The starting design is an antibody Fv modelled against an HTH MarR-type domain-containing protein, where loops from both antibody chains rest on a largely helical surface.

Target sequence: MEHKKLQPIDLEVLLALNKQAYLPKTADEISKNLNIDYTYTLKIFKKLEAKGLCSQWVVNKKRERDKKDNYFKVAYLNNLGKDLCIYLKALKAAKNHKKDQL

Starting design: VH: EVQLVQSGAEVKKPGSSVKVSCKASGGNFSFYFHSWVRQAPGQGLEWMGGIFPFPDTTNYAQKFQGRVTITADESTSTAYMELSSLRSEDTAVYYCARGNDGPLSFDIWGQGTLVTVSS VL: NFMLTQPHSVSESPGKTVTISCTRSSGSITSSSVYWYQQRPGSAPTTVIYRDSNRPSGVPDRFSGSIDSSSNSASLTISGLKTEDEADYYCQSLDRNFAALVFGGGTKLTVL

Here is the predicted structure of the unmutated complex.
């Protein structure tokens, strides 16, 4: 299977999934929050899952008005993904410490 | 299952450099934080620095900043640590280590590489 | 960076219980997870506790980890001591301010 390298936008999606990480996030939420294409967001969810950083699945929530199916793709960080976010935030904090000391 | 195999022991003169390799097998190299930890004779464990290969991020302990360079080659699943301006107090066993239950733990360890610095 | 302080040595008889402390010098012990490692002479360390209190597969349930926020410390407890438990033990945690992985000074456990 392909092991494509993570890009900066993939890490931004990862960090966005980590905001209130106990809640799964929809691809629609993430694409809106980061101002990126919805289909591209789905590709990123697939990449992050293939690298073991999150799980994704489909949720069906029928519309109240007409009872038609309404499908949402969601993603949720696993422990590896949450720990990577912790380290990424620590790296950012470390850079700010060096700037403050100058 | 997952193994880290390090390069062999080295004897170095003060002022020179050493580069130790750590080849990973049996797992995804890019998903894990790869650290270098040393242990001087009769002393405790000391973290030197580490790298996430796929975001290509590195960080070093303050004590080694400026003397250590940690790199990774995803195509060969190999991490490297280079320590320059060697002194006798750099005589130690150098371990590579990787997390398995999290990127910030040391769950899988290489066999260690003895680096002896003597005149 | 903060320091993690461990007693230099502890000893106890087989069958008894020992507790090894790991006290954080600045910032809260709860700000990052604590890990514990066992190192026998001539060997690389192995993990005995991860994320404060969890045991890897193959580690006996007589090993346990805990956090005490009031004393700003973590503890490794080994019950039912066996002679094979004689080793050096290290705690480790992340300093989020410097992205540094910090080891405690190590504790030599002797089983008499």
């Amino acid at each position: 299977m392909e092991h494509k390298k993570l890009q900066p936008i993939d890490l931004e999606v990862l960090l966005a999934l980590n905001k209130q990480a106990y809640l799964p996030k929809t691809a629609d939420e993430i694409s809106k929050n980061l101002n990126i294409d919805y289909t591209y967001t789905l590709k990123i969810f697939k990449k992050l899952e293939a690298k073991g950083l999150c799980s994704q699945w489909v949720v069906n929530k029928k519309r109240e008005r007409d009872k038609k199916d309404n499908y949402f793709k969601v993603a949720y960080l696993n422990n590896l993904g949450k720990d990577l976010c912790i380290y990424l935030k620590a790296l950012k904090a470390a850079k700010n410490h060096k700037k403050d000391q100058l | 299952e997952v193994q880290l195999v390090q390069s062999g022991a080295e004897v170095k003169k003060p002022g020179s450099s050493v580069k130790v390799s750590c080849k990973a097998s049996g797992g995804n190299f890019s998903f894990y934080f790869h650290s270098w930890v040393r242990q001087a004779p009769g002393q405790g464990l000391e973290w030197m620095g580490g790298i996430f290969p796929f975001p290509d991020t590195t960080n070093y302990a303050q004590k080694f900043q400026g003397r250590v360079t940690i790199t990774a080659d995803e195509s060969t699943s190999t991490a490297y640590m280079e320590l320059s301006s060697l002194r006798s107090e750099d005589t130690a066993v150098y371990y590579c280590a990787r997390g398995n239950d999290g990127p910030l733990s040391f769950d899988i360890w290489g066999q260690g590489t003895l680096v002896t610095v003597s005149s | 960076n903060f320091m993690l302080t461990q007693p230099h040595s502890v000893s106890e008889s087989p069958g008894k219980t020992v507790t090894i402390s790991c006290t954080r010098s600045s910032g809260s012990i709860t700000s990052s997870s604590v890990y514990w490692y066992q190192q026998r002479p001539g060997s690389a360390p192995t993990t005995v506790i991860y994320r404060d209190s969890n045991r890897p597969s193959g580690v006996p349930d007589r090993f346990s980890g805990s956090i005490d926020s009031s004393s700003n410390s973590a503890s490794l407890t080994i019950s039912g001591l066996k002679t094979e438990d004689e080793a050096d033990y290290y705690c480790q945690s992340l300093d989020r301010n410097f992205a540094a992985l910090v080891f405690g000074g190590g504790t030599k456990l002797t089983v008499l």

All structures and effects on binding described here come from computational prediction, not from laboratory measurement. Binder residues carry the prefix H: (heavy chain) or L: (light chain), target residues have no prefix, and numbering runs sequentially along each chain.

Target Tyr87 is surrounded by H:Phe33, H:Phe52, H:Leu104 and L:Ala99. On one side, CDR-H3 covers Leu80 and Asp83, and L:Arg51 pairs with Asp83. On the other, CDR-H2 meets Leu91 and CDR-L3 extends to His97. H:Phe31 and H:Phe54 reach out to Lys51 and Leu6, respectively. Each variant is compared with the parent sequence, meaning the best design up to that point.

## Variant 1: H:Asn59 and H:Leu104

This variant has leucine in place of H:Asn59, which touches Leu91, and tyrosine in place of H:Leu104, which touches Tyr87. Predicted binding is weaker, and neither mutation is kept. The complex cannot be modelled reliably, and the two effects cannot be separated.

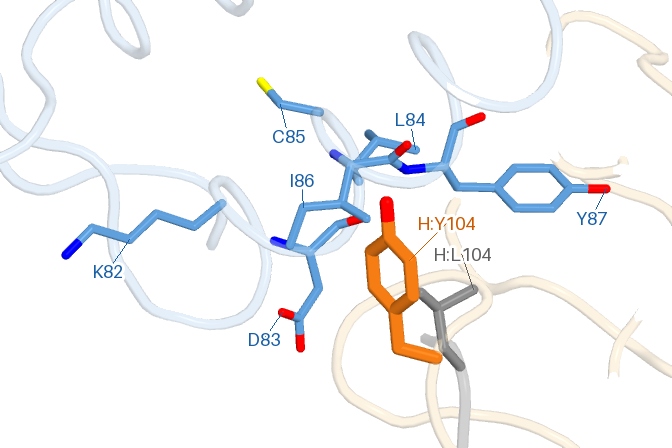
Tyrosine in place of H:Leu104, overlaid on the parent's pose near Asp83, Ile86 and Tyr87, with the old side chain gray, the new one orange and target residues blue. Throughout, dashed lines are the polar contacts of just the one model drawn; only those that persist from model to model count as bonds in the text.

## Variant 2: L:Arg51

Glutamate goes in place of L:Arg51, the CDR-L2 residue that lies against Asn79 and forms a salt bridge with Asp83. The mutation is predicted to be damaging and is dropped. No dependable pose emerges, but a negative charge facing Asp83 probably turns attraction into repulsion.

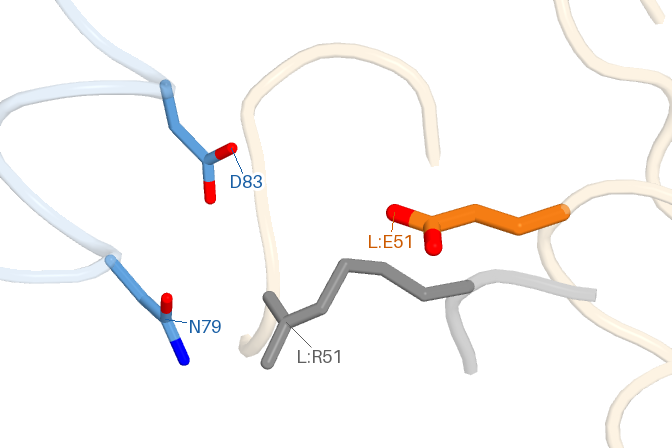
Glutamate in place of L:Arg51, with Asn79 and Asp83.

## Variant 3: H:Phe54

In CDR-H2, leucine stands in place of H:Phe54, which contacts Leu6. The variant is expected to be a stronger binder and becomes the parent sequence. The leucine reaches both Leu6 and Leu11, while L:Asn97 no longer rests against His97. A branched side chain may fit this hydrophobic patch better in the present setting.

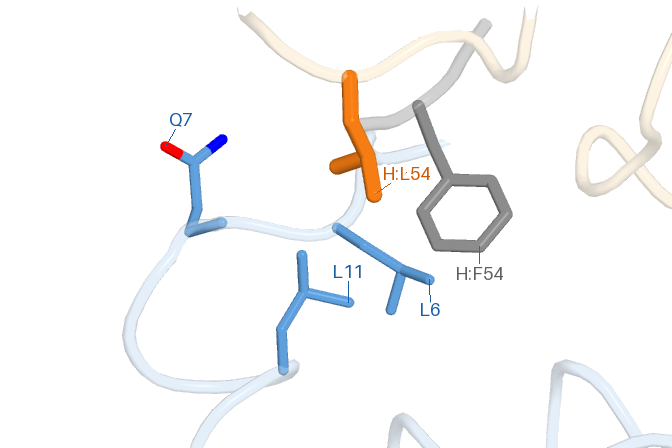
Leucine in place of H:Phe54, with Leu6, Gln7 and Leu11, the earlier binder overlaid on the new pose.

## Variant 4: H:Ser30 and H:Asp56

Asparagine in place of H:Ser30 comes with glycine in place of H:Asp56. The serine only grazes Glu2 and Lys51, as the aspartate does Leu91 and Lys95. Predicted binding is much weaker, so both are discarded. There is no trustworthy pose, and such faint contacts do not explain the loss. Altered loop conformation is one possibility.

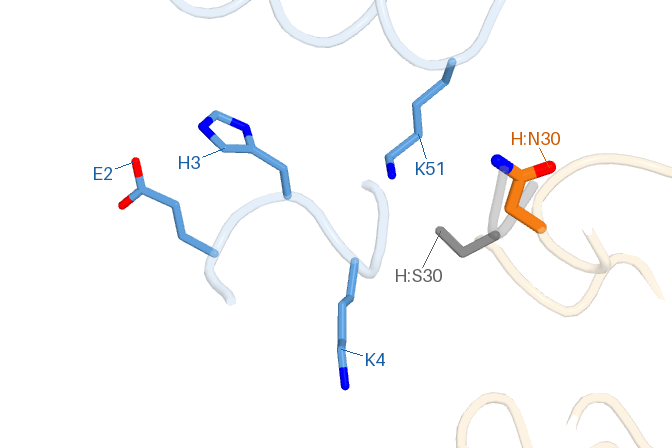
Asparagine in place of H:Ser30, with Glu2, Lys4 and Lys51.

## Variant 5: H:Pro55 and L:Leu94

The mutations are isoleucine in place of H:Pro55, which has no consistent target contact, and phenylalanine in place of L:Leu94, which brushes Ile86 and Ala90. Predicted binding is much stronger, and both enter the parent sequence.

H:Ile55 lies against Leu84 and Tyr87, and L:Phe94 covers Ile86, Tyr87 and Ala90. H:Phe52 picks up contact with Tyr87, and H:Gln65 hydrogen-bonds to Lys98. H:Leu54 loses Leu11 but gains a backbone hydrogen bond with Leu6. Fuller burial of the surface around Tyr87 is the likely benefit, though neither mutation can be credited alone.

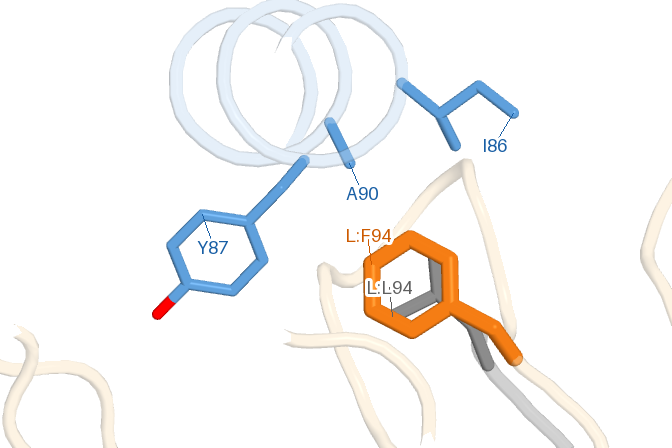
Phenylalanine in place of L:Leu94, with Ile86, Tyr87 and Ala90.

## Variant 6: H:Gly102

CDR-H3 receives leucine in place of H:Gly102, which scarcely reaches Leu80. The result is expected to be a weaker binder, so glycine stays. The leucine meets Leu80 and Leu84, but H:Pro103 loses Asp83 and H:Leu104 loses Tyr87. The added bulk seems to displace its neighbours.

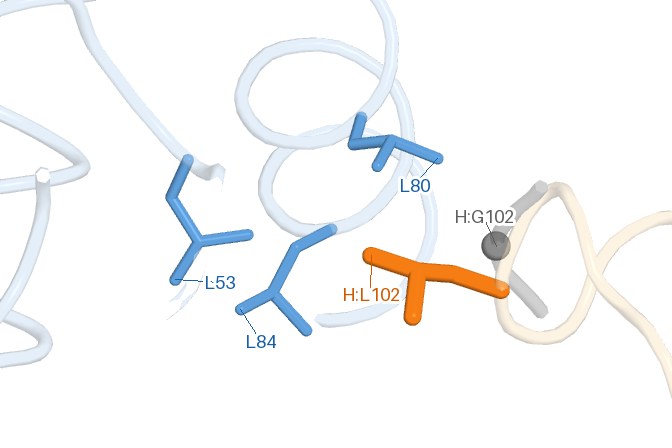
Leucine in place of H:Gly102, with Leu53, Leu80 and Leu84.

## Variant 7: H:Leu54

Phenylalanine returns in place of H:Leu54, which touches Leu6 and Lys51 and bonds to the Leu6 backbone. Predicted binding is about the same, and leucine remains. The phenylalanine preserves those contacts and adds Lys5 and Leu53, while H:Ile55 gains Leu6. Leucine's earlier advantage may have depended on the Leu11 contact, which it has since lost.

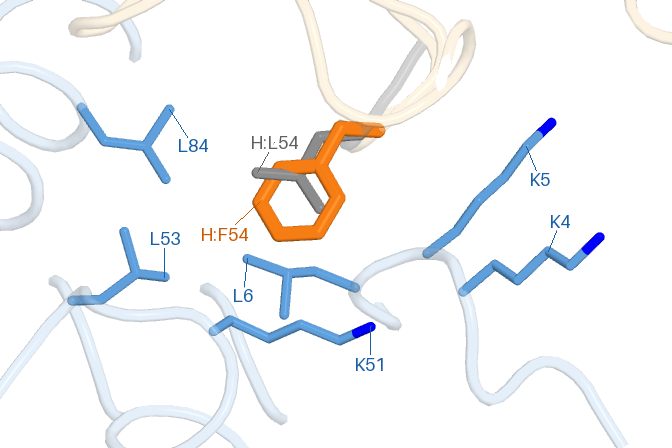
Phenylalanine in place of H:Leu54, with Lys5, Leu6, Lys51 and Leu53.

## Variant 8: L:Asn97

Serine is tried in place of L:Asn97, a CDR-L3 residue with a backbone hydrogen bond to His97. It is predicted to be tolerated but is not adopted. The serine only skims Ala90, Ala93 and Ala94, suggesting that the lost bond contributes little.

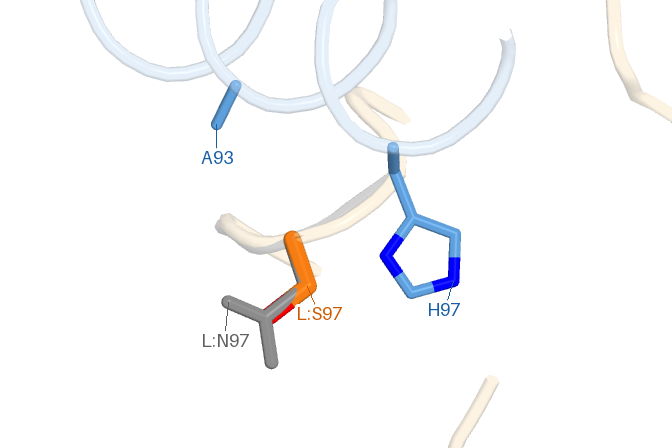
Serine in place of L:Asn97, with Ala93 and His97.

## Variant 9: H:Leu104

Here serine sits in place of H:Leu104, which nestles against Asp83, Ile86 and Tyr87. The mutation is predicted to be severely damaging and is rejected. Serine makes no lasting contact and is probably too short and polar to cover this central surface.

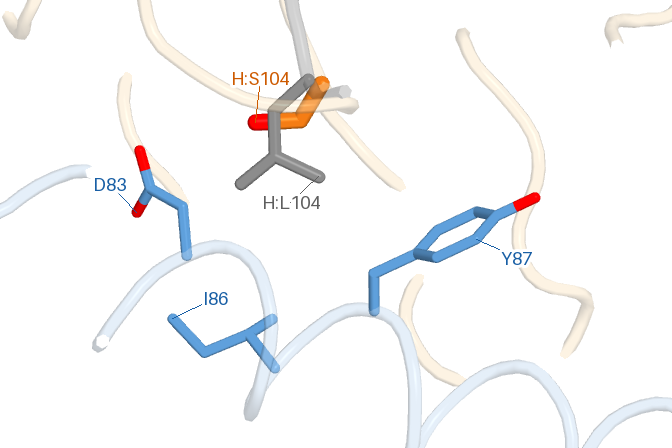
Serine in place of H:Leu104, with Asp83, Ile86 and Tyr87.

## Variant 10: L:Ala99

This variant carries asparagine in place of L:Ala99, which contacts Ala90 and Leu91. It is expected to be a far weaker binder, and alanine is retained. The asparagine adds contact with Tyr87, H:Thr57 touches and hydrogen-bonds to that tyrosine, and H:Ile55 reaches Leu6. However, H:Leu104 and L:Phe94 both lose Tyr87, and H:Asn59 loses Leu91. A larger polar group apparently disrupts the surrounding hydrophobic packing.

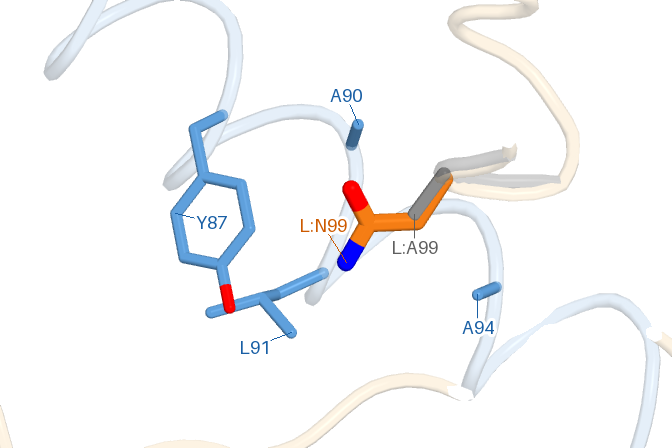
Asparagine in place of L:Ala99, with Tyr87, Ala90 and Leu91.

## Variant 11: H:Phe31

CDR-H1 takes aspartate in place of H:Phe31, now only in glancing contact with Lys4 and Lys51. The mutation is predicted to be advantageous and joins the parent sequence. The aspartate forms a salt bridge with Lys51, and H:Ile55 gains Leu6. This lysine-rich edge likely suits a negative charge better than a loosely engaged ring.

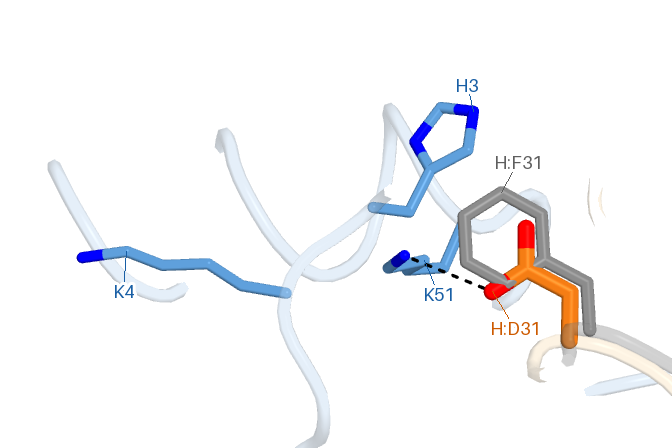
Aspartate in place of H:Phe31, with His3, Lys4 and Lys51.

## Variant 12: H:Pro103

Arginine appears in place of H:Pro103, which rests on Asp83, Leu84 and Tyr87. Predicted binding is weaker, so proline stays. The arginine touches only Leu80 and forms no salt bridge with Asp83. The compact proline ring probably offers a fit that a long, charged side chain cannot match.

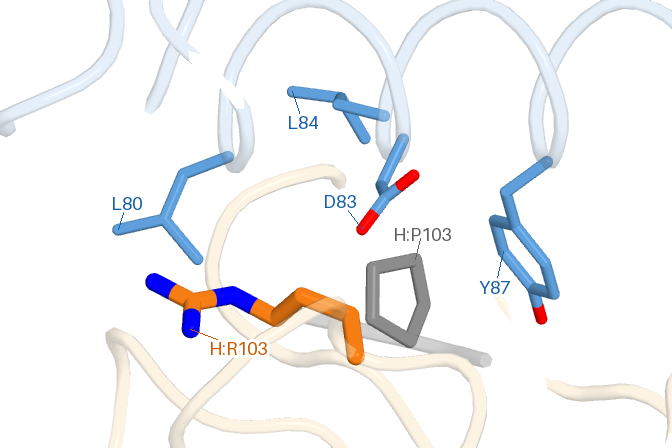
Arginine in place of H:Pro103, with Leu80, Asp83, Leu84 and Tyr87.

## Variant 13: L:Phe94

Glutamine is set in place of L:Phe94, whose ring spans Ile86, Tyr87 and Ala90. A much weaker binder is expected, and the mutation is dropped. Glutamine holds no stable contact, and H:Leu104 loses Asp83 and Ile86, although H:Asp56 gains a salt bridge with Lys5. The ring appears both to cover the helix and to support CDR-H3.

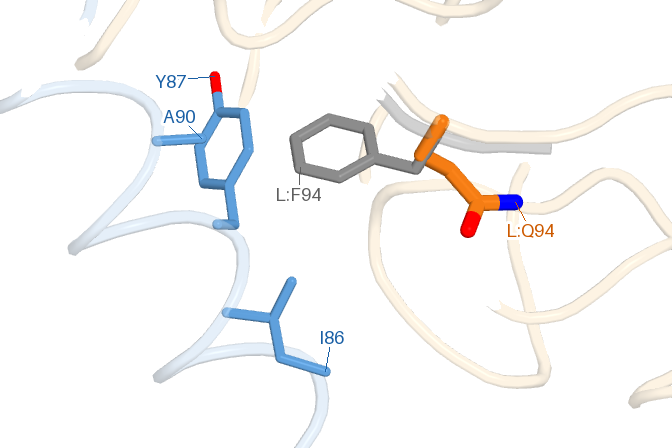
Glutamine in place of L:Phe94, with Ile86, Tyr87 and Ala90.

## Variant 14: L:Phe98

The mutation is tyrosine in place of L:Phe98, which leans on His97. Predicted binding is essentially unchanged, and the parent sequence stands. Tyrosine makes the same contact, so its hydroxyl seems to add little.

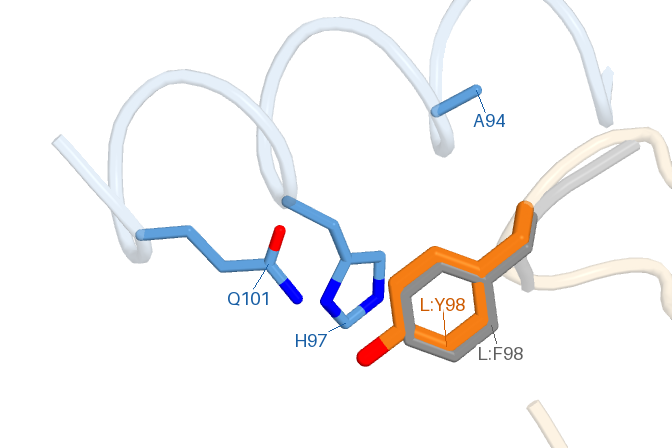
Tyrosine in place of L:Phe98, with Ala94, His97 and Gln101.

## Variant 15: H:Pro53

Leucine goes in place of H:Pro53, a CDR-H2 residue in marginal contact with Lys5. It is predicted to be tolerated, without being carried forward. Leucine engages Lys5 just as faintly, and H:Ile55 loses Leu6. This position probably supplies little of the interface.

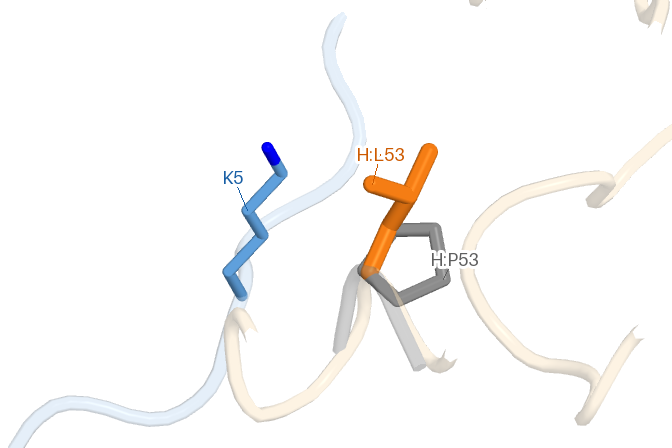
Leucine in place of H:Pro53, with Lys5.

## Variant 16: H:Pro53 again

At the same spot beside Lys5, tryptophan is tried in place of H:Pro53. The variant is expected to be a weaker binder and is set aside. The indole contacts His3 and Lys5, and the lysine's salt bridge switches from framework residue H:Glu74 to H:Asp56. A site that accepts leucine may be unable to take so large a ring without rearranging.

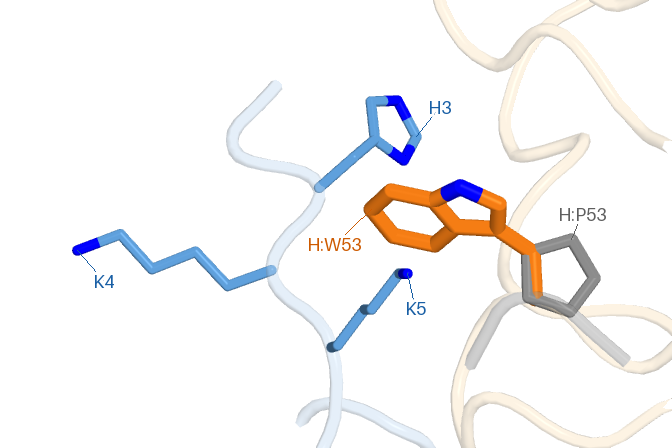
Tryptophan in place of H:Pro53, with His3, Lys4 and Lys5.

## Variant 17: H:Asn28

In CDR-H1, serine stands in place of H:Asn28, which has no persistent target contact. Predicted binding hardly changes, and asparagine remains. Serine is equally unengaged, as would fit a position outside the interface.

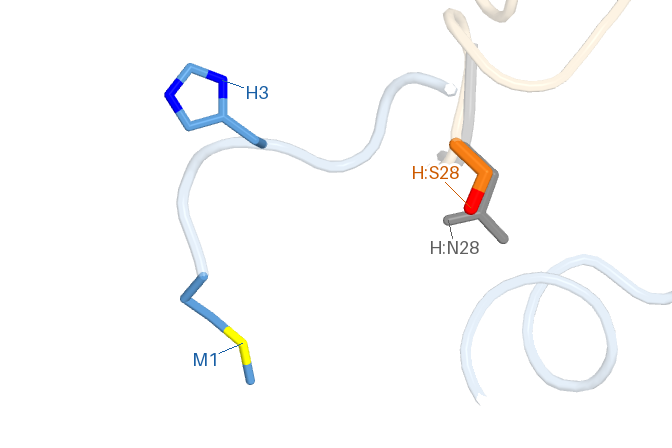
Serine in place of H:Asn28, with Met1 and His3.

## Variant 18: H:Phe52

This variant has valine in place of H:Phe52, which lies across Leu84 and Tyr87. The mutation is predicted to be damaging and is not kept. Valine retains only Tyr87, H:Phe33 shifts from Tyr87 to Leu80, and H:Ile55 gains Leu88. The smaller side chain likely leaves a gap that its neighbours fill poorly.

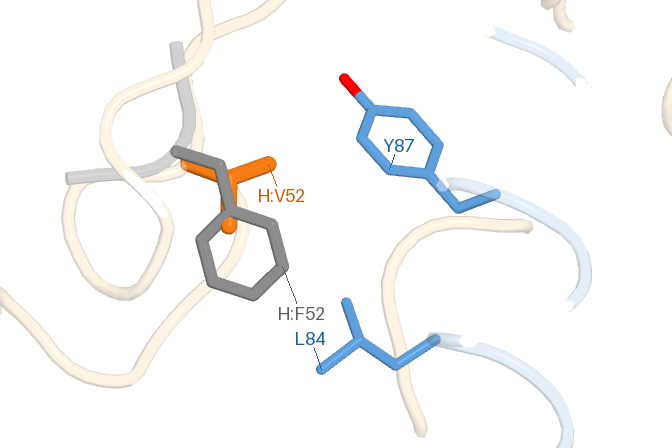
Valine in place of H:Phe52, with Leu84 and Tyr87.

## The best design and what the target wants

Variant 11 is the best overall, with predicted binding much stronger than at the start and a confidently modelled interface. Its mutations are H:Asp31, H:Leu54, H:Ile55 and L:Phe94.

Final design: VH: EVQLVQSGAEVKKPGSSVKVSCKASGGNFSDYFHSWVRQAPGQGLEWMGGIFPLIDTTNYAQKFQGRVTITADESTSTAYMELSSLRSEDTAVYYCARGNDGPLSFDIWGQGTLVTVSS VL: NFMLTQPHSVSESPGKTVTISCTRSSGSITSSSVYWYQQRPGSAPTTVIYRDSNRPSGVPDRFSGSIDSSSNSASLTISGLKTEDEADYYCQSFDRNFAALVFGGGTKLTVL

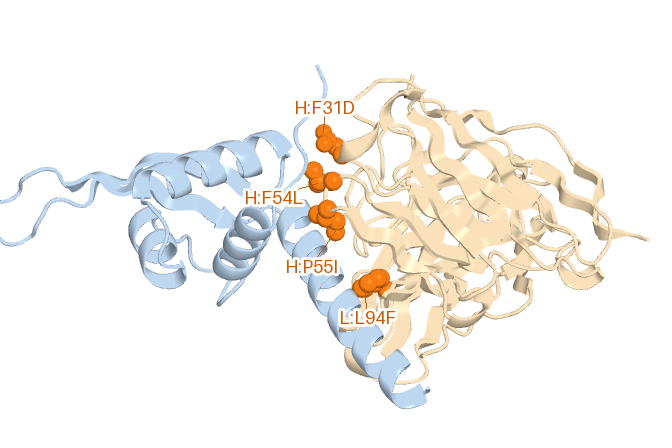
The whole final complex, with the target pale blue, the binder pale orange and side chains that differ from the start as orange spheres.

The predictions favor close hydrophobic coverage of Tyr87 and its neighbours Leu84, Ile86, Ala90 and Leu91. That means aromatic rings at H:52 and L:94, leucine at H:104, and compact residues at H:Gly102, H:Pro103 and L:Ala99. H:Ile55 links this patch to Leu6 and Leu11, though its effect is never isolated. Beside it, H:54 accepts leucine or phenylalanine.

Around this core, the predictions favor complementary charges: an acid at H:31 for Lys51 and arginine at L:51 for Asp83. There is some freedom at H:28, L:97 and L:98, and H:53 accepts leucine but not tryptophan.

The models argue against polar replacements in the core, a small side chain at H:52, added bulk at H:102 and an acid facing Asp83. Additional contacts are not enough in themselves, since several variants gain them while disturbing the packing around Tyr87 and are predicted to bind more weakly.